Reshaping a nanobody against the ribonuclease VapC

Let me begin with an arginine. It sat on a loop near the end of our target, the bacterial ribonuclease VapC, and offered a binder both a positive charge and a long stem to lean against. The rest of the site combined exposed backbone with helices bearing leucines and charged residues. Every structure I describe was predicted, and every change in binding was computed, with nothing measured.

The target sequence was: MIAADTSLLVAGFATWHEAHEVAHGLVRERPFVPAHVALETYSVLTRLPPPHRVPAKVAGDFVRRVIEGRILVPPDDVFDEVIRLAARRQISGGAIFDAFIALTVLRNGATLSTRDRRALRTYEAVGVRYELLDLG

The starting nanobody was: QVQLQESGGGLVQAGGSLRLSCAASGSPVSKYQVTWYRQAPGKQREWVATMNDKGVTIYASSVEGRFTLSRDNAKNTVYLQMNSLKPEDTAVYYCNLSDRYGQYWGQGTQVTVSS

This is the structural model for those sequences.
């Protein structure tokens, strides 16, 4: 059971991305999408600078397609758990959102596929099983 | 294929201890994320604790400090040490192994904590 983070979905959409071919191949295999990643992917695509900025309808259509039947829902108690875990393992700033993604994936028994090397420290601190997708 | 056998459940008085075992066959247990779940009658299945393939553990807040998850690779077995047991810990406990390909479940072991 494979889940994707935002770094993977963005690369799988963006044909100009250096990792597009490898990421697109994984996206075609229909990975699960943590709920936060769905919104974050839309946000990233619609905020790219020209000429790469994605129109809202195009970003929305893509996100709706990839999440159909594939959303990983965070458990009801996840906010208390992520904050408690973050405090104990010294996860701070924006990394709290990476911890939230990781905990959502972990609690669903999935493995997280990612290209975001900056998030790996947080993924390791949470203890989610992850795979770093290299350039082929 | 991986097969799991839970054991170590039983009846215990509040404040007591039990150690649950999850013996795996068909693959090394160290390759998997290990999760314990529990389910009381009429309730949804509840997450208890997880250990990843590198031995990093996390616990539900309701059990943290009382339960300890460990692994013995030589016996290919995962343990859940349950101390200071409470009546609300009464449930069927399930062992789960997961990787990128799928998940494997045991049959469950009953834990009953009397007041």
């Amino acid at each position: 059971m494979i889940a994707a983070d935002t770094s993977l979905l963005v690369a799988g959409f963006a044909t100009w991305h250096e990792a597009h071919e490898v990421a697109h191949g994984l996206v075609r295999e229909r990975p699960f999408v943590p709920a936060h990643v769905a919104l974050e992917t839309y946000s990233v695509l619609t905020r790219l600078p020209p000429p790469h900025r994605v129109p809202a309808k195009v970003a929305g259509d893509f996100v709706r397609r990839v999440i159909e039947g594939r959303i990983l829902v965070p458990p009801d108690d996840v906010f208390d758990e992520v904050i408690r875990l973050a405090a104990r393992r010294q996860i701070s700033g924006g990394a709290i959102f990476d911890a939230f993604i990781a905990l959502t994936v972990l609690r669903n028994g999935a493995t997280l596929s990612t290209r975001d090397r900056r998030a790996l420290r947080t993924y390791e601190a949470v203890g989610v099983r992850y795979e770093l997708l290299d350039l082929g | 294929q991986v097969q799991l056998q839970e054991s170590g459940g039983g009846l215990v008085q509040a404040g007591g201890s039990l150690r649950l075992s999850c013996a795996a066959s068909g693959s090394p247990v160290s390759k998997y994320q290990v999760t314990w779940y529990r389910q009381a009658p009429g309730k949804q299945r509840e997450w208890v604790a997880t250990m990843n393939d590198k031995g990093v553990t996390i616990y539900a807040s309701s059990v943290e400090g009382r339960f300890t998850l460990s692994r013995d690779n030589a016996k290919n077995t995962v343990y859940l040490q349950m101390n200071s047991l409470k009546p609300e810990d009464t449930a069927v406990y399930y062992c789960n192994l997961s990787d990128r390909y799928g998940q494997y479940w045991g049959q469950g072991t009953q834990v009953t904590v009397s007041s």

I number both chains sequentially, without an antibody scheme, which makes that arginine the target's R129. Of the binder's three recognition loops, CDR1 and CDR2 met R129, CDR2 also reached the target's helices, and CDR3 lay where the target's two ends came together. Each step altered the best binder so far, which I call the current lead.

The first step was V to I at position 56, in CDR2. This variant was predicted to bind about as tightly as the starting design. Both side chains rested against the target's G127, so the extra carbon apparently found nothing new to do. Valine stayed.

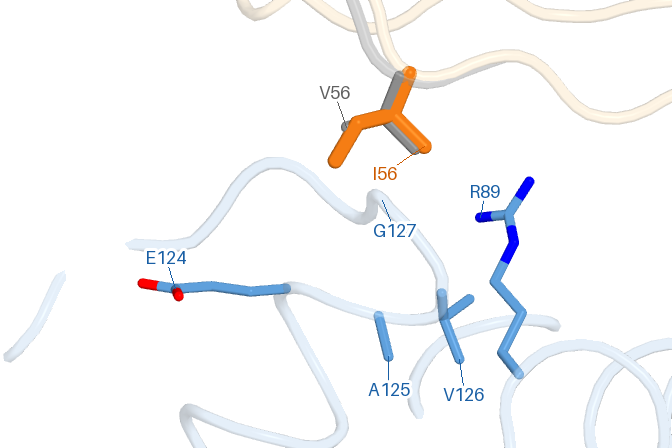
V to I at position 56, with the old side chain gray, the new one orange, and target residues including V126 and G127 blue. In every panel, a dashed line is a polar contact in that particular model; the text follows the consensus of the predictions, so the two can differ.

Next came D to R at position 53, in CDR2, with R to K at position 100, in CDR3. For predicted binding, this was a large step backward. The binder's D53 had formed a salt bridge with target R129, and its R100 another with target E131. The variant could not be placed reliably. Repulsion between the new arginine and R129 was a plausible cause, but I cannot separate the two substitutions, and neither was kept.

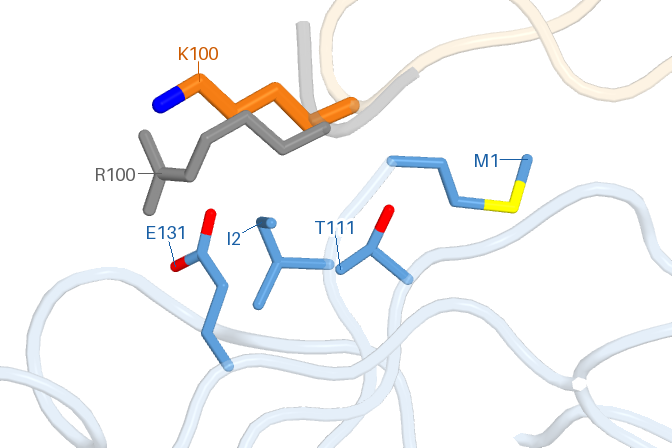
R to K at position 100, beside target M1, I2, T111 and E131.

The third step paired I to V at position 58 with Y to N at position 59, both in CDR2. According to the prediction, the pair made the binder better at holding the target. V58 still nestled against target L85 and L106, while N59 gave up a backbone hydrogen bond to target R84 and only grazed the surface. Target E81 lost its contact with the binder's W47 but gained hydrogen bonds from its S61. Perhaps the smaller residues let the framework settle differently. This pair became the current lead.

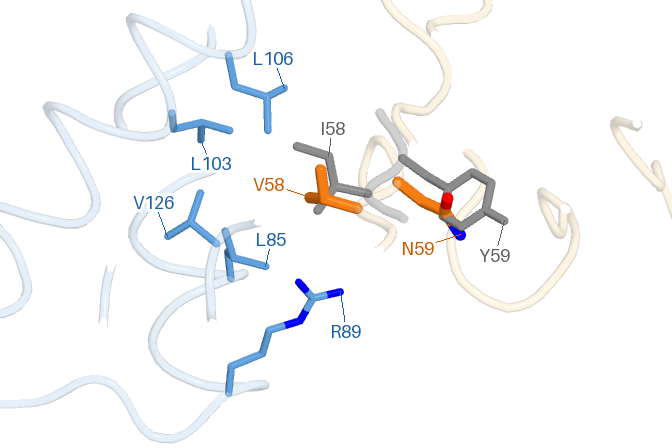
I to V at position 58 and Y to N at position 59, with target L85, R89 and L106.

Then, in CDR3, came S to Y at position 98 and D to E at position 99. This variant was expected to bind far less tightly than the current lead. The binder's S98 had hydrogen bonded to the backbone of target G109, while its D99 only brushed the target. Larger residues may have crowded the loop, though no dependable structure emerged to show it. Both were dropped.

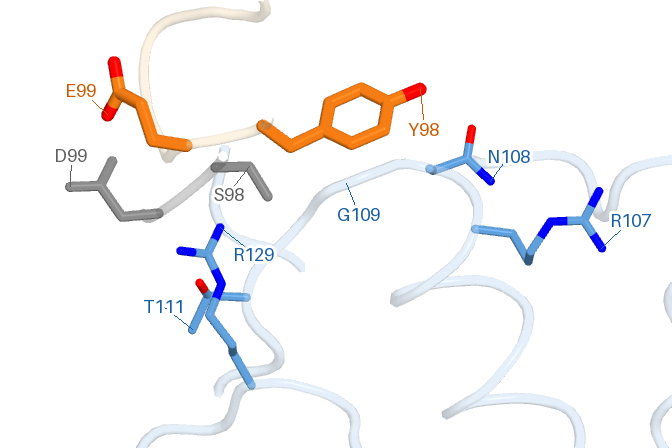
S to Y at position 98 and D to E at position 99, near target G109, T111 and R129.

Step five was R to W at position 100, and in computed binding it was a large setback. The binder's arginine had lain against target I2 and E131, paired with the charge of E131, and bonded backbone to backbone with target M1. Tryptophan offered bulk without charge, which may explain why no convincing arrangement was found. Arginine stayed.

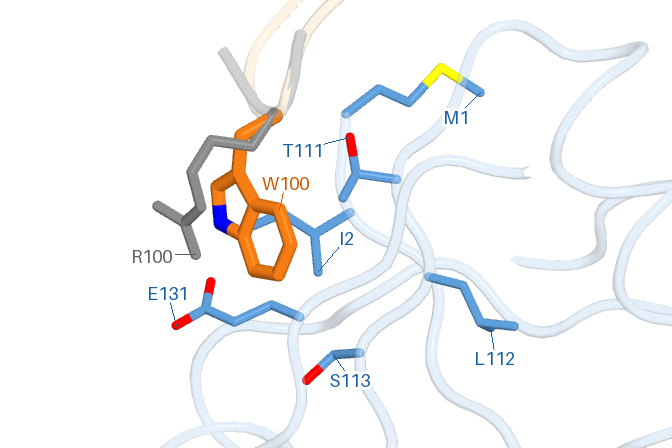
R to W at position 100, among target residues including M1, I2 and E131.

With D to E at position 53, the prediction was a binder worse at holding the target. Glutamate kept the salt bridge to target R129 and added packing against it, but the binder's S61 lost a hydrogen bond to target E81. I infer that the longer reach shifted the fit elsewhere. Aspartate was retained.

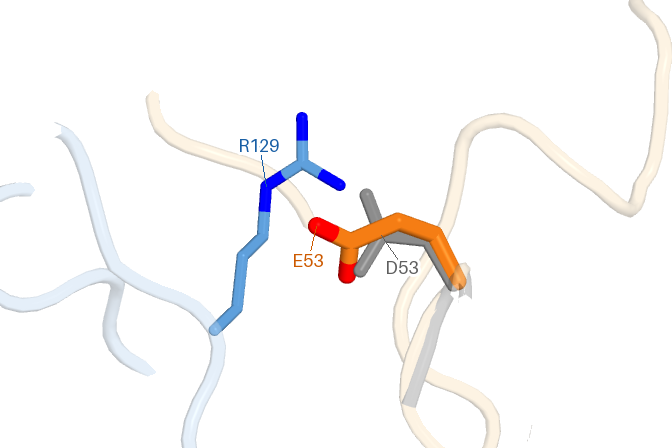
D to E at position 53, beside target R129.

In CDR1, the next substitution was K to Y at position 31. The variant was modelled as binding far less tightly than the current lead. Its backbone hydrogen bond to target R129 survived, so the contacts did not explain the loss. Lysine stayed.

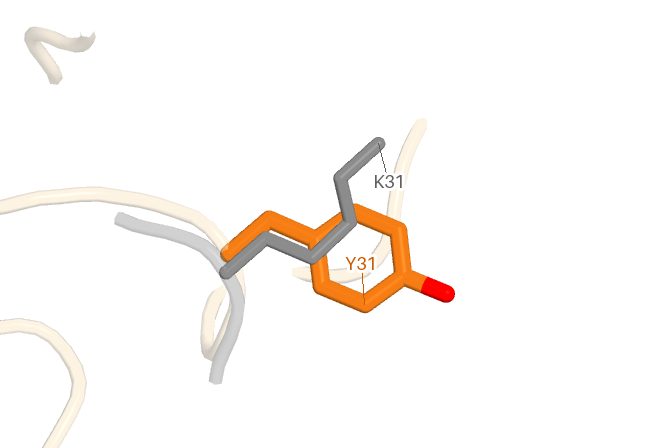
K to Y at position 31, with no target residue near enough to draw.

Step eight combined K to R at position 54 with N to Y at position 59, both in CDR2. In predicted binding, this was a step backward. The binder's K54 had lacked a steady partner, whereas R54 formed a salt bridge with target E124 and a hydrogen bond with target Y130. The restored tyrosine hardly engaged. Meanwhile, the binder's Q33 lost its bond to target L106, and its V58 left target L85. Notice that attractive new contacts did not guarantee a net gain. The pair was set aside.

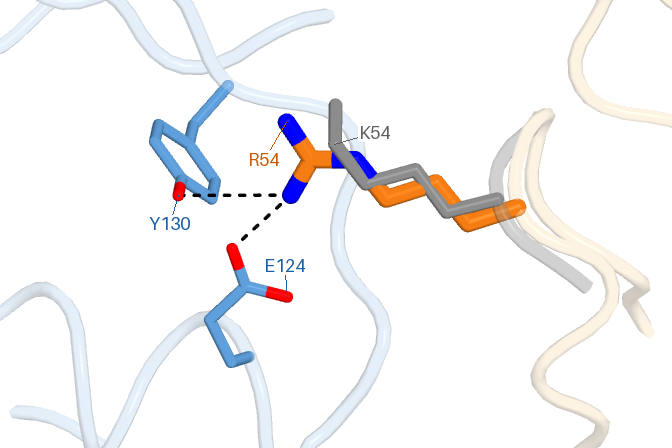
K to R at position 54, with target E124 and Y130.

Back in CDR1 came Q to I at position 33, which by the prediction weakened the binder's hold. Glutamine had hydrogen bonded to the backbone of target L106. Isoleucine, whose side chain cannot do that, leaned on target G109 and R129 instead, and the binder's V58 and S61 also lost contacts. Packing was apparently a poor exchange for a polar bond here, and glutamine remained.

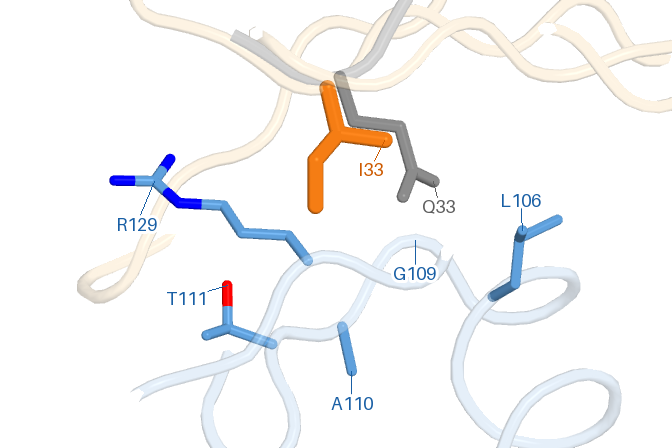
Q to I at position 33, near target L106, G109 and R129.

Step ten was R to L at position 100. This variant was predicted to bind much more weakly than the current lead, and its placement was uncertain. Leucine could in principle pack against target I2, but it had no charge to offer target E131, a likely reason for the loss. It was discarded.

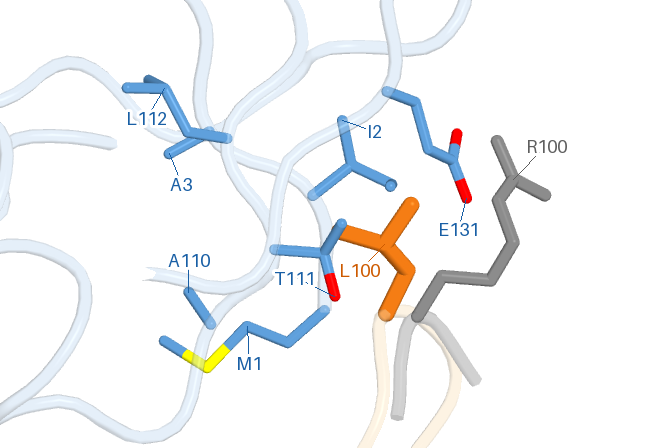
R to L at position 100, laid onto the earlier design's pose beside target M1, I2 and E131.

Then came S to N at position 98. In terms of computed binding, this was an improvement over the current lead. Asparagine traded serine's hydrogen bond to target G109 for packing against that residue. The binder's Q33 switched its bond from the backbone of target L106 to that of R129, its framework Y37 bonded to the backbone of target R107, and its W47 reached target L106. The benefit may therefore have been spread across the interface. N98 was carried forward.

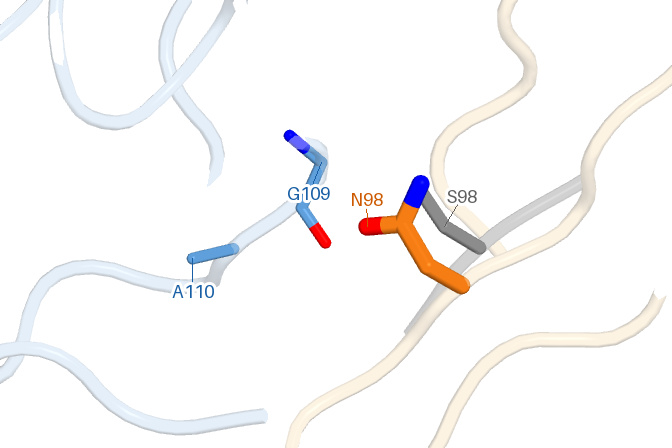
S to N at position 98, beside target G109 and A110.

Step twelve joined T to D at position 57, in CDR2, with D to Y at position 99. The prediction made this binder far worse at holding the target. Position 57 kept its backbone hydrogen bond to target R89. In the current lead, however, D99 bonded backbone to backbone with target M1, and tyrosine lost that link. The binder's Y37, D53 and Q103 also shed contacts. A displaced CDR3 would fit, though either substitution could have contributed. Neither was kept.

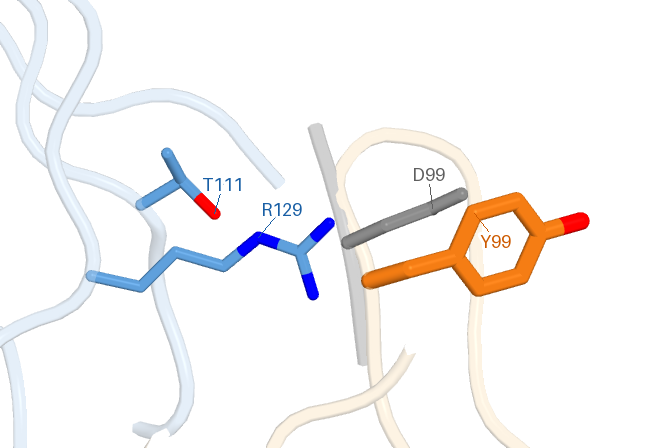
D to Y at position 99, near target T111 and R129.

Next was D to S at position 99, alone. This variant was expected to bind far less tightly, and it yielded no trustworthy complex. Serine has the backbone atoms needed to bond with target M1, so I suspect the aspartate side chain had helped to position the loop. Aspartate stayed.

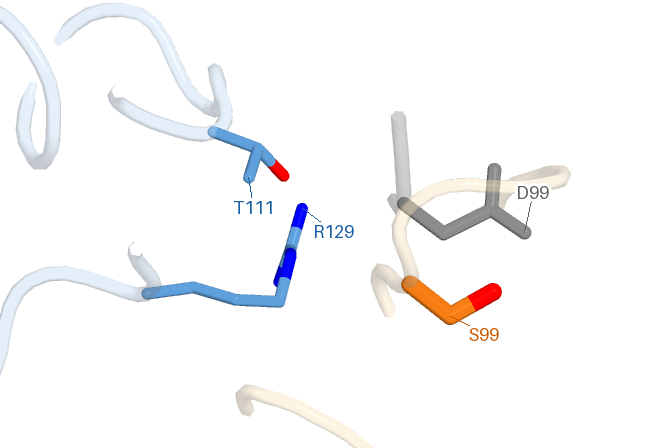
D to S at position 99, near target T111 and R129.

Step fourteen repeated R to L at position 100, now with N98 in the binder. For predicted binding, it was again a large step backward, with no settled placement. The change nearby evidently could not make up for removing arginine and its salt bridge to target E131. The current lead stood.

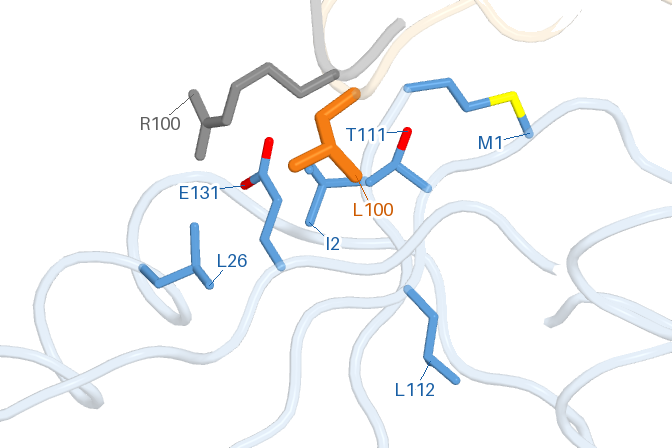
R to L at position 100, overlaid on the earlier design's pose with target M1, I2, L26 and E131.

There followed R to M at position 100, which by the calculation greatly loosened the binder's hold. Methionine is long and flexible like arginine, yet the variant could not be positioned with confidence. That suggested a stem to lay against target I2 was insufficient without a charged tip for target E131. Arginine was kept.

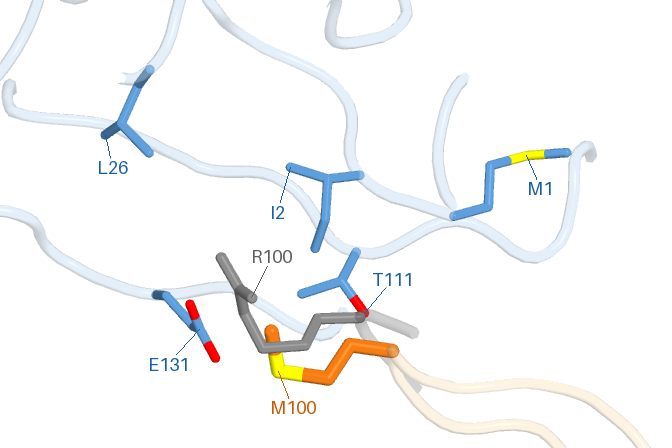
R to M at position 100, with target residues including M1, I2 and E131.

Step sixteen was T to L at position 50, in CDR2. The variant was predicted to bind far less tightly than the current lead. Threonine had sat against target L106. Leucine might seem a natural partner for that greasy residue, but perhaps there was no room, and no reliable structure was available to check. Threonine remained.

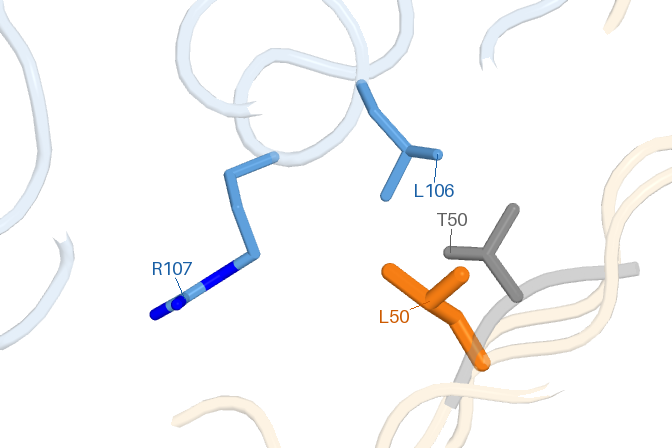
T to L at position 50, beside target L106 and R107.

Also in CDR2 came N to Q at position 52 with T to W at position 57. In modelled binding, this was a large setback. Q52 kept asparagine's bond to the backbone of target G127 and reached V128 and R129 as well, but W57 lost the backbone bond to target R89. Other bonds formed toward target G109 and M1, while the binder's K31 and Q33 let go of R129 and its V56 left G127. I read that as a shifted fit, attributable to neither substitution alone. Both were dropped.

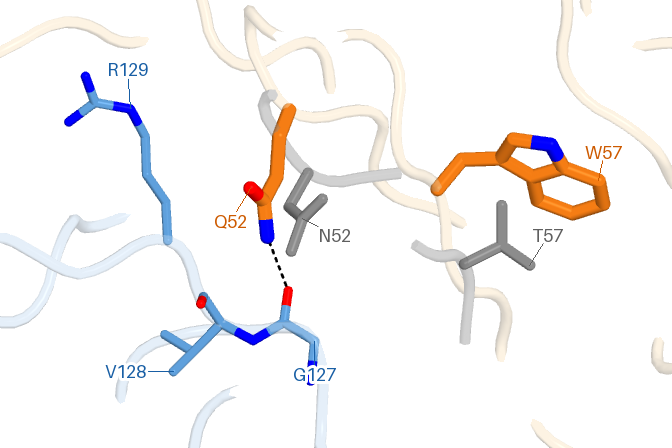
N to Q at position 52 and T to W at position 57, with target G127, V128 and R129.

Step eighteen was V to T at position 58. According to the prediction, it made the binder far better at holding the target. Threonine is about the size of valine, with a hydroxyl replacing a methyl. It kept the packing against target L85, gave up L106, and hydrogen bonded to target R89 and the backbone of V126. The binder's Y37 also gained a bond to target G109, and its W47 reached target L103. A partly polar side chain seemed to suit this partly polar spot, and it was kept.

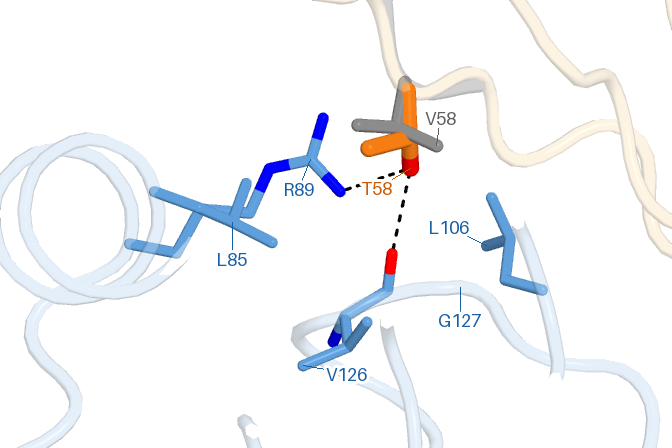
V to T at position 58, among target L85, R89, L106, V126 and G127.

That gave the best design overall, carrying T58, N59 and N98, and predicted to bind far better than the start, with a confidently modelled interface.

Its sequence was: QVQLQESGGGLVQAGGSLRLSCAASGSPVSKYQVTWYRQAPGKQREWVATMNDKGVTTNASSVEGRFTLSRDNAKNTVYLQMNSLKPEDTAVYYCNLNDRYGQYWGQGTQVTVSS

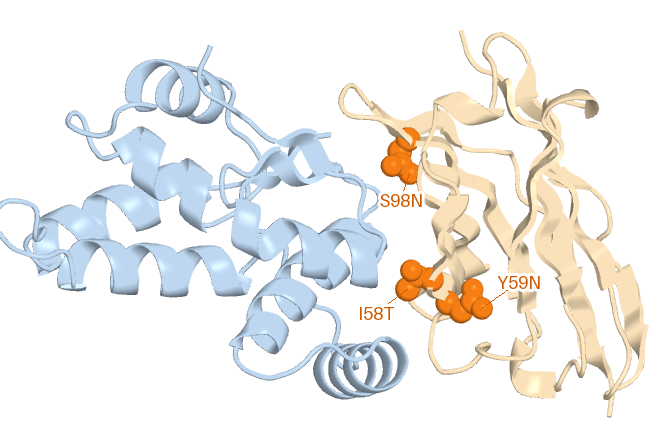
The whole final complex, with the target pale blue, the binder pale orange and the side chains that differ from the start as orange spheres.

So what did this target want? The predictions favored arginine at binder position 100, facing target I2 and E131, and a short acid at 53, facing target R129. They favored polar side chains along the target's exposed backbone, supplied by the binder's Q33, Y37, N52 and Q103, with N98 against target G109. Across the target's helical leucines, they favored the binder's W47 and compact threonines at 50 and 58, the latter both packing and hydrogen bonding. They argued against uncharged hydrophobic residues at binder positions 100 and 33, against longer side chains at 50 and 53, and against the replacements tried for the binder's K31 and D99, even though those residues bonded to the target through their backbones.